Target, an N-formylglutamate amidohydrolase from Ignavibacteriota (possibly one domain of it): MIKLIFTCEHGGNQIPEEFKELFTPYKTLLNSHRGYDVGILDVFKKFTNEFDSEKLFSETSRLLIELNRSPHHKKLFSEITKPLNEETKQYIIDNYYKSYRTDVESKIEKFIKKRNRVIHISFHSFTPELNGKVRNADIGLLYDPQSEQEKEFCKIWKQEIMKLNKELKVRLNYPYLGIADGLTSYLRKKFGYKFYGGIEIEINQKLLKNKSALNQTTQLLIDSFMHVEI

Starting design, a 79-residue minibinder: NEDEEDEEKAQELFEDYGEDPVKLAKLLIDNGFPRGVRLYYLVWEDMKEDNDDYDEDVDDLFANYLKQNGGDFDDFFDF

This is the structural model for those sequences.
């Protein structure tokens, strides 16, 4: 059987009460694309409500700790939390990072132990422009080319999206690479390619700028996904 | 172990420079991350096939790397 799990690592910009004073000067940054993936949690909730799946999301700001990076990554902590002492950093890891990553991992392991194949989709959004470079895509589908199932899944979903709206620019492994450090890369390494396939969907925030645009984009993603034969 | 460090360092480069194919290819090659070079080559070939992305400089970088490291990519990737 194939089991679905949907995750959203950057759903919000919340800071735990115990760290709020540290973030007082950074309200503008927290509200920006640096703080979270703007618009994505609403898409995630509406999309995942239409499918029988496991679901997990976080509203903790990526500026506290980056859930989509390995524990040894040089940018696991942001410029705001990187100067904290090692005891405080370990506390953040134990209480905000490990709980999320372990919960995702455990849900997948449970399915694989029952000999199910798991398709994991991590939901993200990206800013239309970063560092002076305009990102020339509406939707990105990020996968590992060493996984034939991830490659085929992304190619088919791209085709189904374009059938519903041929004006949408859907790009593979853009604006980021599915092989980069992250949750899906970690899970591929842990579970291998036979039982686990994980992709990220990246939605250009220009498609999420108001309720009408967000709802239209979400419905298109729902309708196209229904036609992807697993 | 060196293979795991290669992979971890390559993954950081993939994150930092994924939007700049020429620079990413150069950094992987110049820093001696052969598994990283192989993996990015596979991504690059997919990007060319599906997205009509093309960059002659990137293709030349991979071709030169293959020439310096013993020929066919298939032979190179059979570690």

The site centred on a nonpolar loop patch of the target (P175, L177, I179, A180), with basic residues on either flank. Binder helix 1 crossed this patch and faced target R69, H73 and K74, while helix 3 ran past target P145 toward K151, K155, K158 and the strand carrying R171 and L172. The binding changes, like the structures, were computed for each variant rather than measured. Each trial was compared with the parent, the best design up to that point.

Trial 1 combined E12N, G18M, L42W and V43M, which on this prediction would make binding much weaker. The variant could not be placed reliably. In the parent, binder L42 and V43 both rested on target P145, and V43 also met N173 and I179. Larger side chains may have crowded that area, but no substitution was isolated.

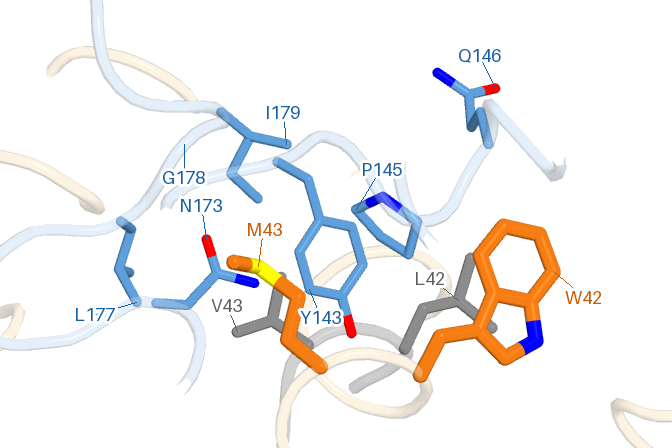
Binder V43M and L42W near target P145, N173 and I179, with old side chains in gray, new ones in orange and target residues in blue. Each close-up shows one of several predicted models, with close polar atoms joined by dashes; a bond that most other predictions lack is treated as absent in the text.

In trial 2, F14A with N51D had far lower predicted affinity than the parent, and no dependable pose. Binder F14 had covered target L177, I179 and A180, while binder N51 had hydrogen-bonded to target K158 and the L172 backbone. Alanine was probably too small to cover the nonpolar patch, although the two effects were not separated.

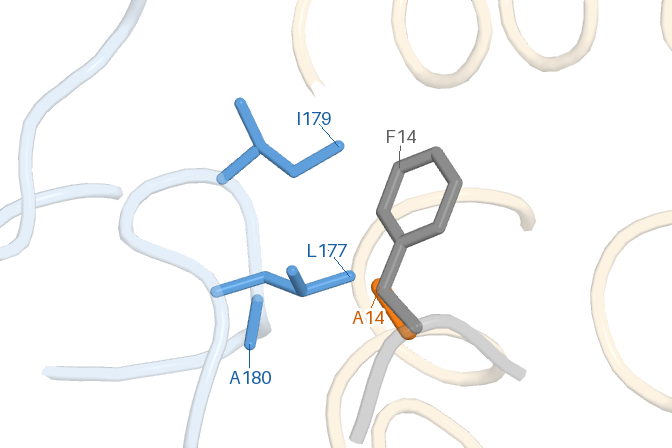
Binder F14A beside target L177, I179 and A180.

In trial 3, E19Q and Y40M seemed to diminish predicted affinity. Binder Q19 stayed against target P175 but lost the glutamate's salt bridge to R135 and the backbone hydrogen bond with K133. Binder M40 did not maintain the tyrosine's contact with target L177. Losing either the charge or the ring could have been responsible.

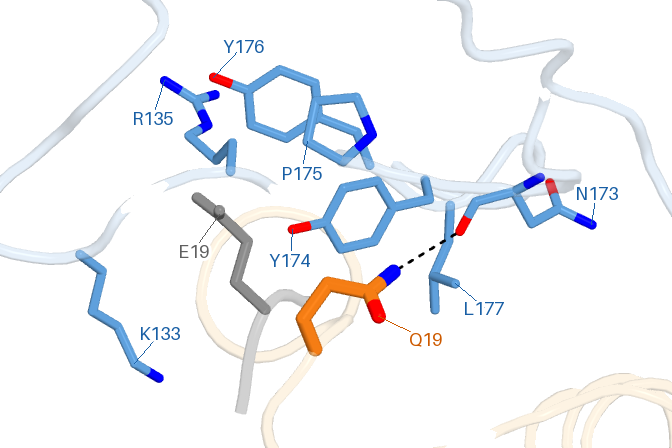
Binder E19Q beside target K133, R135 and P175.

Owing to E15W and G18A in trial 4, the modelled complex strengthened, and this variant became the parent. Binder E15 had paired with target R69 and bonded to H73, but lay near the like-charged D181. The tryptophan instead lay against target R69, Y176, A180 and D181, with a hydrogen bond to the D181 backbone. Binder A18 met target Y176 and L177, where glycine had only grazed the loop. Added packing or relief of repulsion may have helped.

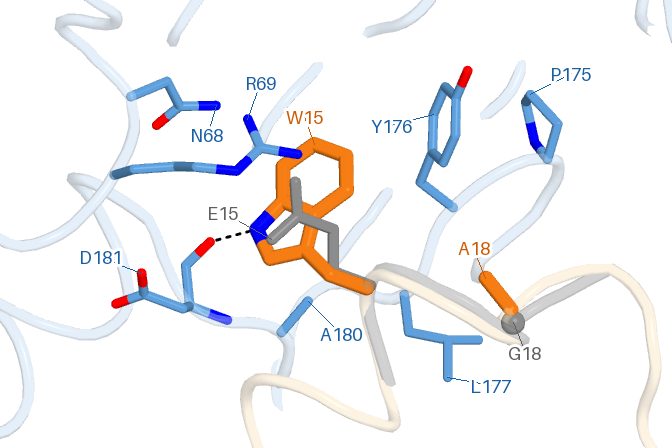
Binder E15W and G18A among target R69, Y176, L177, A180 and D181.

The trial 5 variant, Q11Y with L24I, behaved in the prediction as a severely compromised binder with no clear placement. Binder Q11 had fitted against target A180 and D181, whereas binder L24 had hardly reached target L177. A ring may have been too bulky at position 11, or the branched isoleucine may have disturbed helix 2.

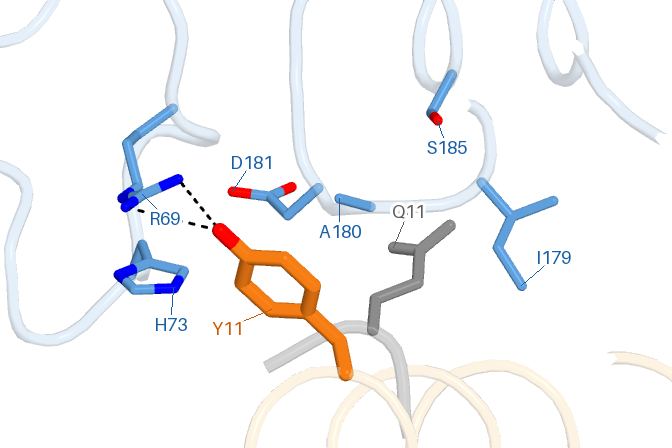
Binder Q11Y beside target A180 and D181.

Relative to the parent, E19Q, Y40H, V43T and D53T in trial 6 seemed to strongly disfavor modelled complex formation. No trustworthy pose emerged. The substitutions removed the acids that had paired with target R135 and R171, and put more polar groups opposite target L177 and P145, plausibly eroding both charge pairing and packing.

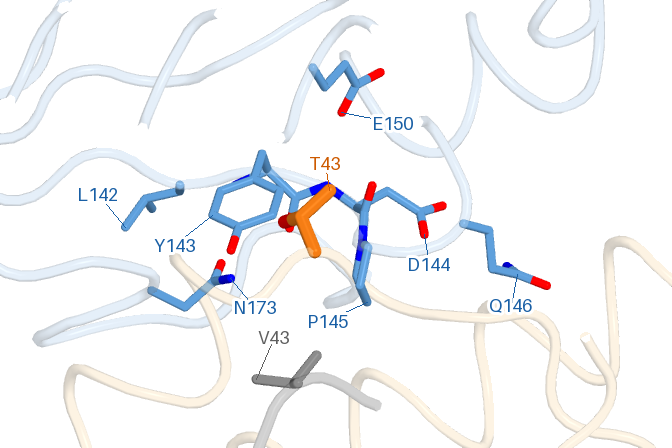
Binder V43T, drawn on the parent's pose, near target P145 and N173.

Trial 7 introduced W15M and L42I, which on this prediction would make binding about the same, so the parent was kept. Binder M15 touched target R69, H73 and D181, giving up the tryptophan's hydrogen bond and its contacts with Y176 and A180. Binder I42 sat on target P145 as leucine had. The large ring at position 15 appeared dispensable.

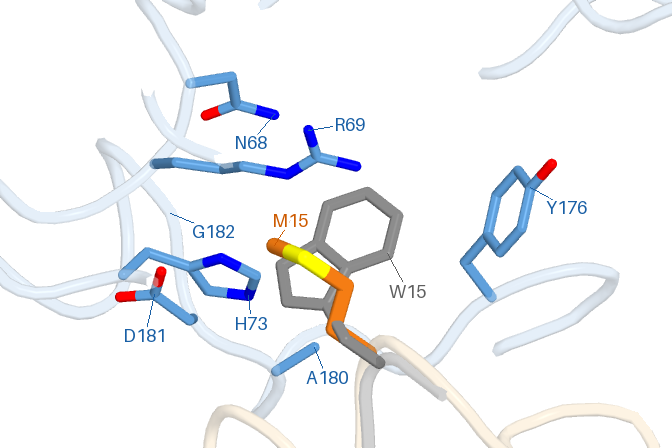
Binder W15M among target R69, H73, Y176 and D181.

In trial 8, M47R with D50E had higher predicted affinity than the parent, and both were carried forward. Binder M47 had only brushed target L172 and N173, whereas arginine lay against N173 and hydrogen-bonded to its backbone, despite the nearby positive R171. Binder D50 had paired with target K158; the longer glutamate paired with K155, leaned on K155 and L172, and shared a backbone hydrogen bond with K158. Better polar reach at either position could explain the gain.

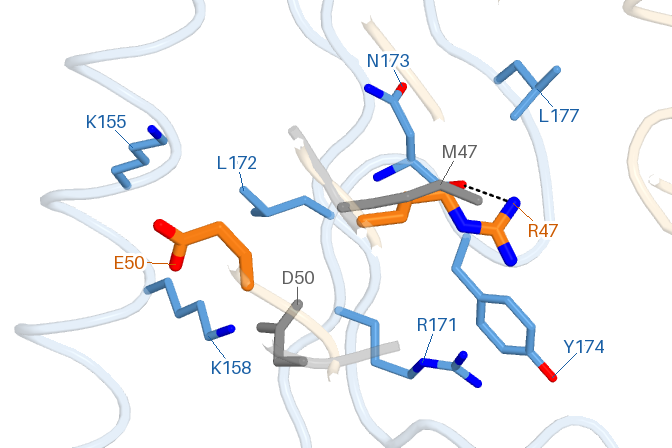
Binder D50E and M47R near target K155, K158, L172 and N173.

In trial 9, L39F and D53E seemed to diminish computed affinity sharply. Binder L39 had touched target P145, Q146 and I179, but phenylalanine kept only Q146, and binder R47 lost its hold on target N173. Binder E53 preserved the salt bridge to target R171. The rigid ring may have shifted helix 3, though it was not tested alone.

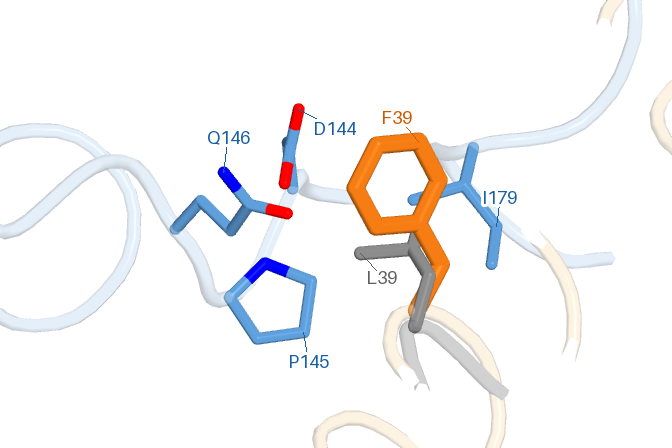
Binder L39F beside target P145, Q146 and I179.

With E7D, W15D, D16E and N51D in trial 10, the predicted complex strengthened, and all four entered the parent. Binder D15 exchanged the tryptophan's packing for a salt bridge to target R69 and a hydrogen bond to H73. Binder D51 gained a salt bridge to target K158 and still bonded to the L172 backbone. Binder E16 kept target K74 but let go of K75, and binder D7 made no lasting contact. Acids seemed to suit both basic flanks, but the gain belonged to the set.

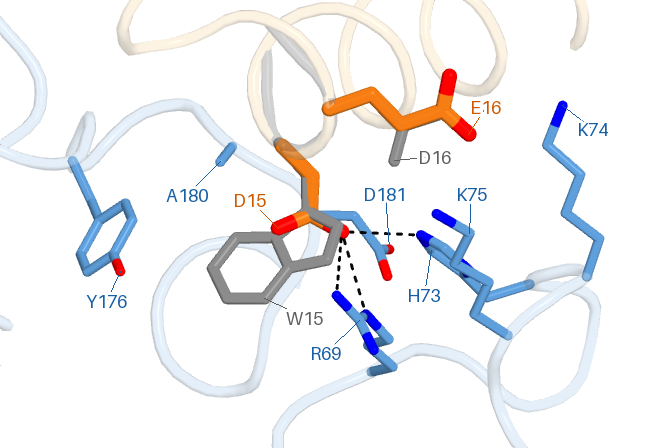
Binder W15D and D16E near target R69, H73, K74 and K75.

The trial 11 variant, E19D with E50K, behaved as a much poorer binder in the prediction. Binder D19, probably too short, lost the salt bridge to target R135 and scarcely reached K133 or P175. Binder K50 still lay against target K155 and L172, but put a positive charge where an acid had paired with K155. Both broken pairs may have contributed.

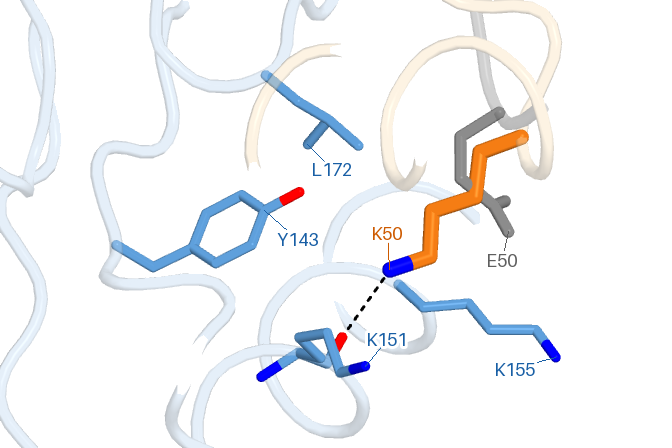
Binder E50K near target K151, K155 and L172.

Relative to the parent, E12S and D15W in trial 12 seemed to leave predicted complex formation largely unaffected, and neither was kept. Binder S12 mostly lost the glutamate's contact with target H73. Binder W15 replaced the aspartate's polar bonds with packing against target R69, H73 and K75, suggesting that this edge accepted either chemistry.

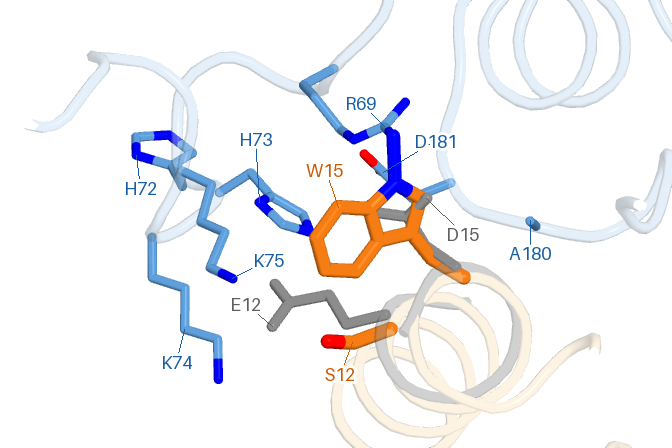
Binder D15W and E12S near target R69, H73 and K75.

Trial 13 paired F14M with D53V, which on this prediction would make binding little different, and the parent stayed. Binder M14 covered target L177, I179 and A180 as phenylalanine had, so nonpolar bulk apparently sufficed without a ring. Binder V53 gave up the salt bridge to target R171 with no evident net cost.

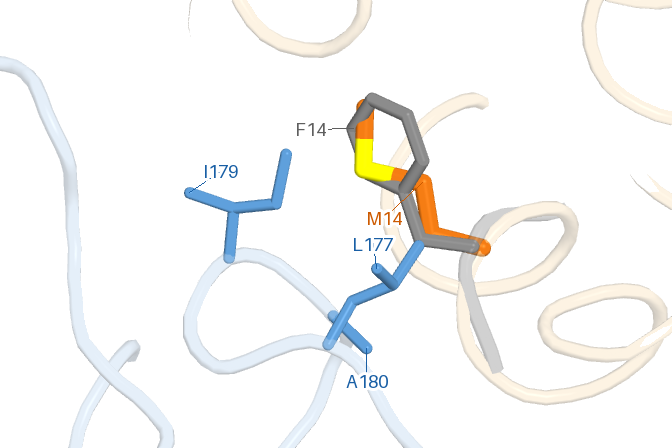
Binder F14M beside target L177, I179 and A180.

In trial 14, Q11G with D46Q had a predicted affinity similar to the parent's and was not adopted. Binder G11 lost the glutamine's packing but kept the bond between its backbone and that of target D181. Binder Q46 left target Y143 and K151 for L172. New salt bridges, from binder E50 to target K158 and binder D51 to target R171, may have offset the losses.

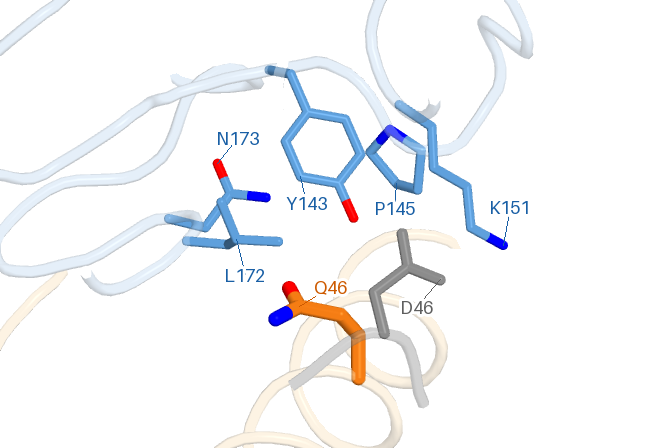
Binder D46Q near target Y143, K151 and L172.

In trial 15, E4R, E8N, E16D and D46N seemed to reduce modelled affinity. Binder R4 lost the salt bridge to target K189, and binder N46 lost the one to target K151 while still bonding to Y143. Binder N8 stayed on target H72, and binder D16 paired with target K75 as well as K74. Since trial 14 had tolerated a neutral residue at position 46, the charge reversal or the combined loss of acids was the likelier cause.

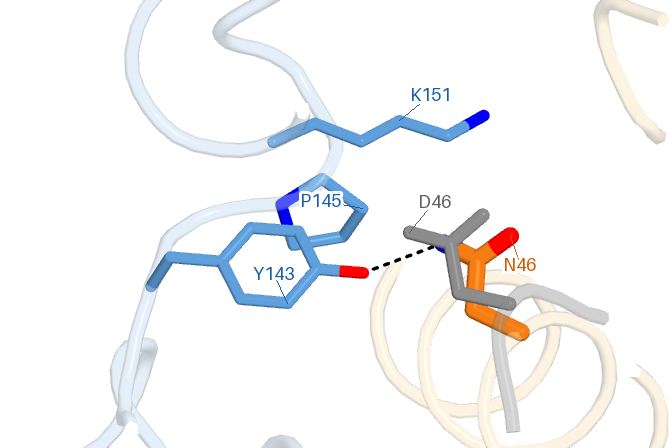
Binder D46N near target Y143, P145 and K151.

Owing to E8T, F14E, R47M and E50W in trial 16, the predicted complex weakened greatly and had no reliable pose. In the parent, binder E8 had touched target H72, and binder R47 and E50 had bonded to the target's L172–N173 backbone and K155 respectively. Removing those bonding groups and replacing binder F14 with a charge over the nonpolar patch were all plausible causes.

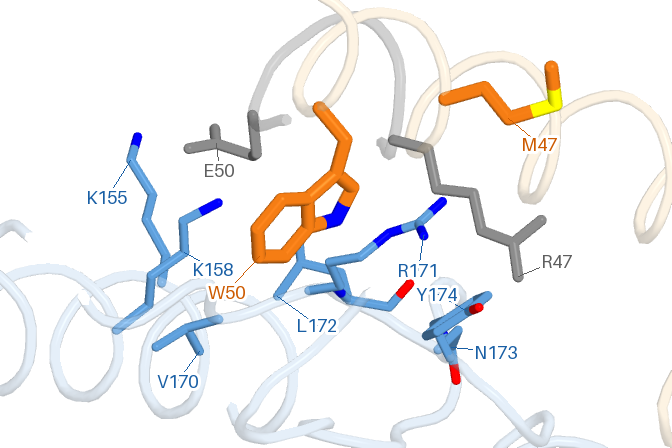
Binder E50W and R47M, drawn on the parent's pose, near target K155, K158, L172 and N173.

The trial 17 variant, E8A with R47L, behaved as a compromised binder in the prediction. Binder A8 no longer held contact with target H72. Binder L47 only skimmed target L172 and N173, its side chain unable to donate the arginine's hydrogen bonds to their backbone, and binder E50 switched its salt bridge from target K155 to K158. The lost bonds probably mattered, although E8A may have shared the cost.

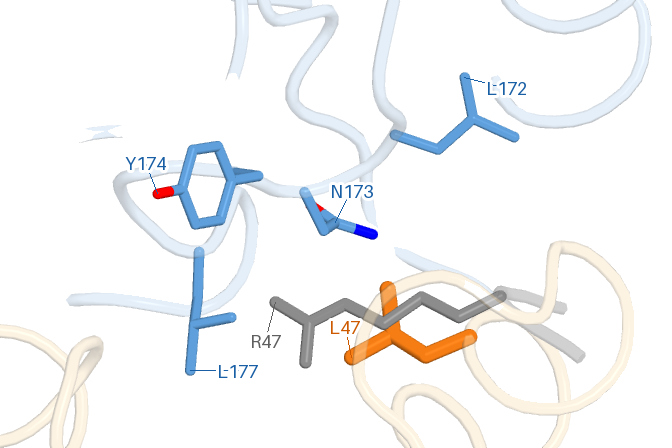
Binder R47L beside target L172 and N173.

The best design came from trial 10 and was predicted to bind far better than the start, from which it differed by E7D, E15D, D16E, G18A, M47R, D50E and N51D.

Final sequence: NEDEEDDEKAQELFDEYAEDPVKLAKLLIDNGFPRGVRLYYLVWEDRKEEDDDYDEDVDDLFANYLKQNGGDFDDFFDF

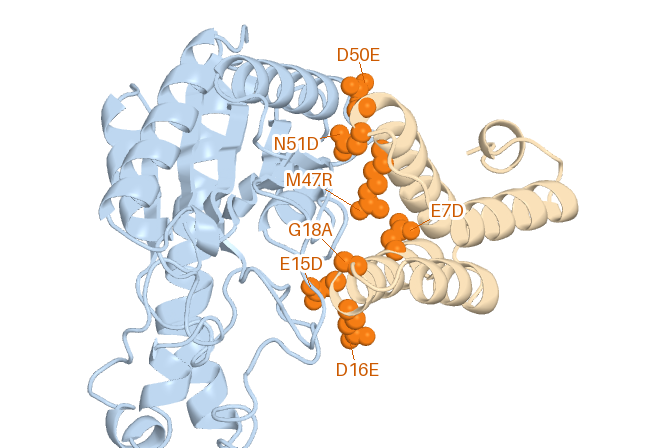
The whole final complex, with the target in pale blue, the binder in pale orange and side chains that differ from the start as orange spheres.

The predictions favored a binder with a nonpolar centre and acidic flanks. At the centre, binder position 14 called for a large nonpolar side chain, phenylalanine or methionine, over target L177, I179 and A180. It was accompanied by binder A18 and Y40 at target L177, and by binder L39, L42 and V43 around target P145 and Q146. On the flanks, the favored design had glutamates at binder positions 19 and 50 to reach target R135 and K155, and arginine at 47 to bond with the target backbone at L172 and N173. Acids at binder positions 4, 16 and 51 met target lysines. Binder position 15 accepted aspartate, tryptophan or methionine, and the acids at 46 and 53 each appeared replaceable.

The predictions disfavored variants with a small or charged residue at binder position 14, a shorter or neutral one at 19, leucine or methionine at 47, lysine or tryptophan at 50, or added bulk at 11, 18, 39, 42 or 43. Every trial changed several residues together, so these preferences at single positions remained inferences.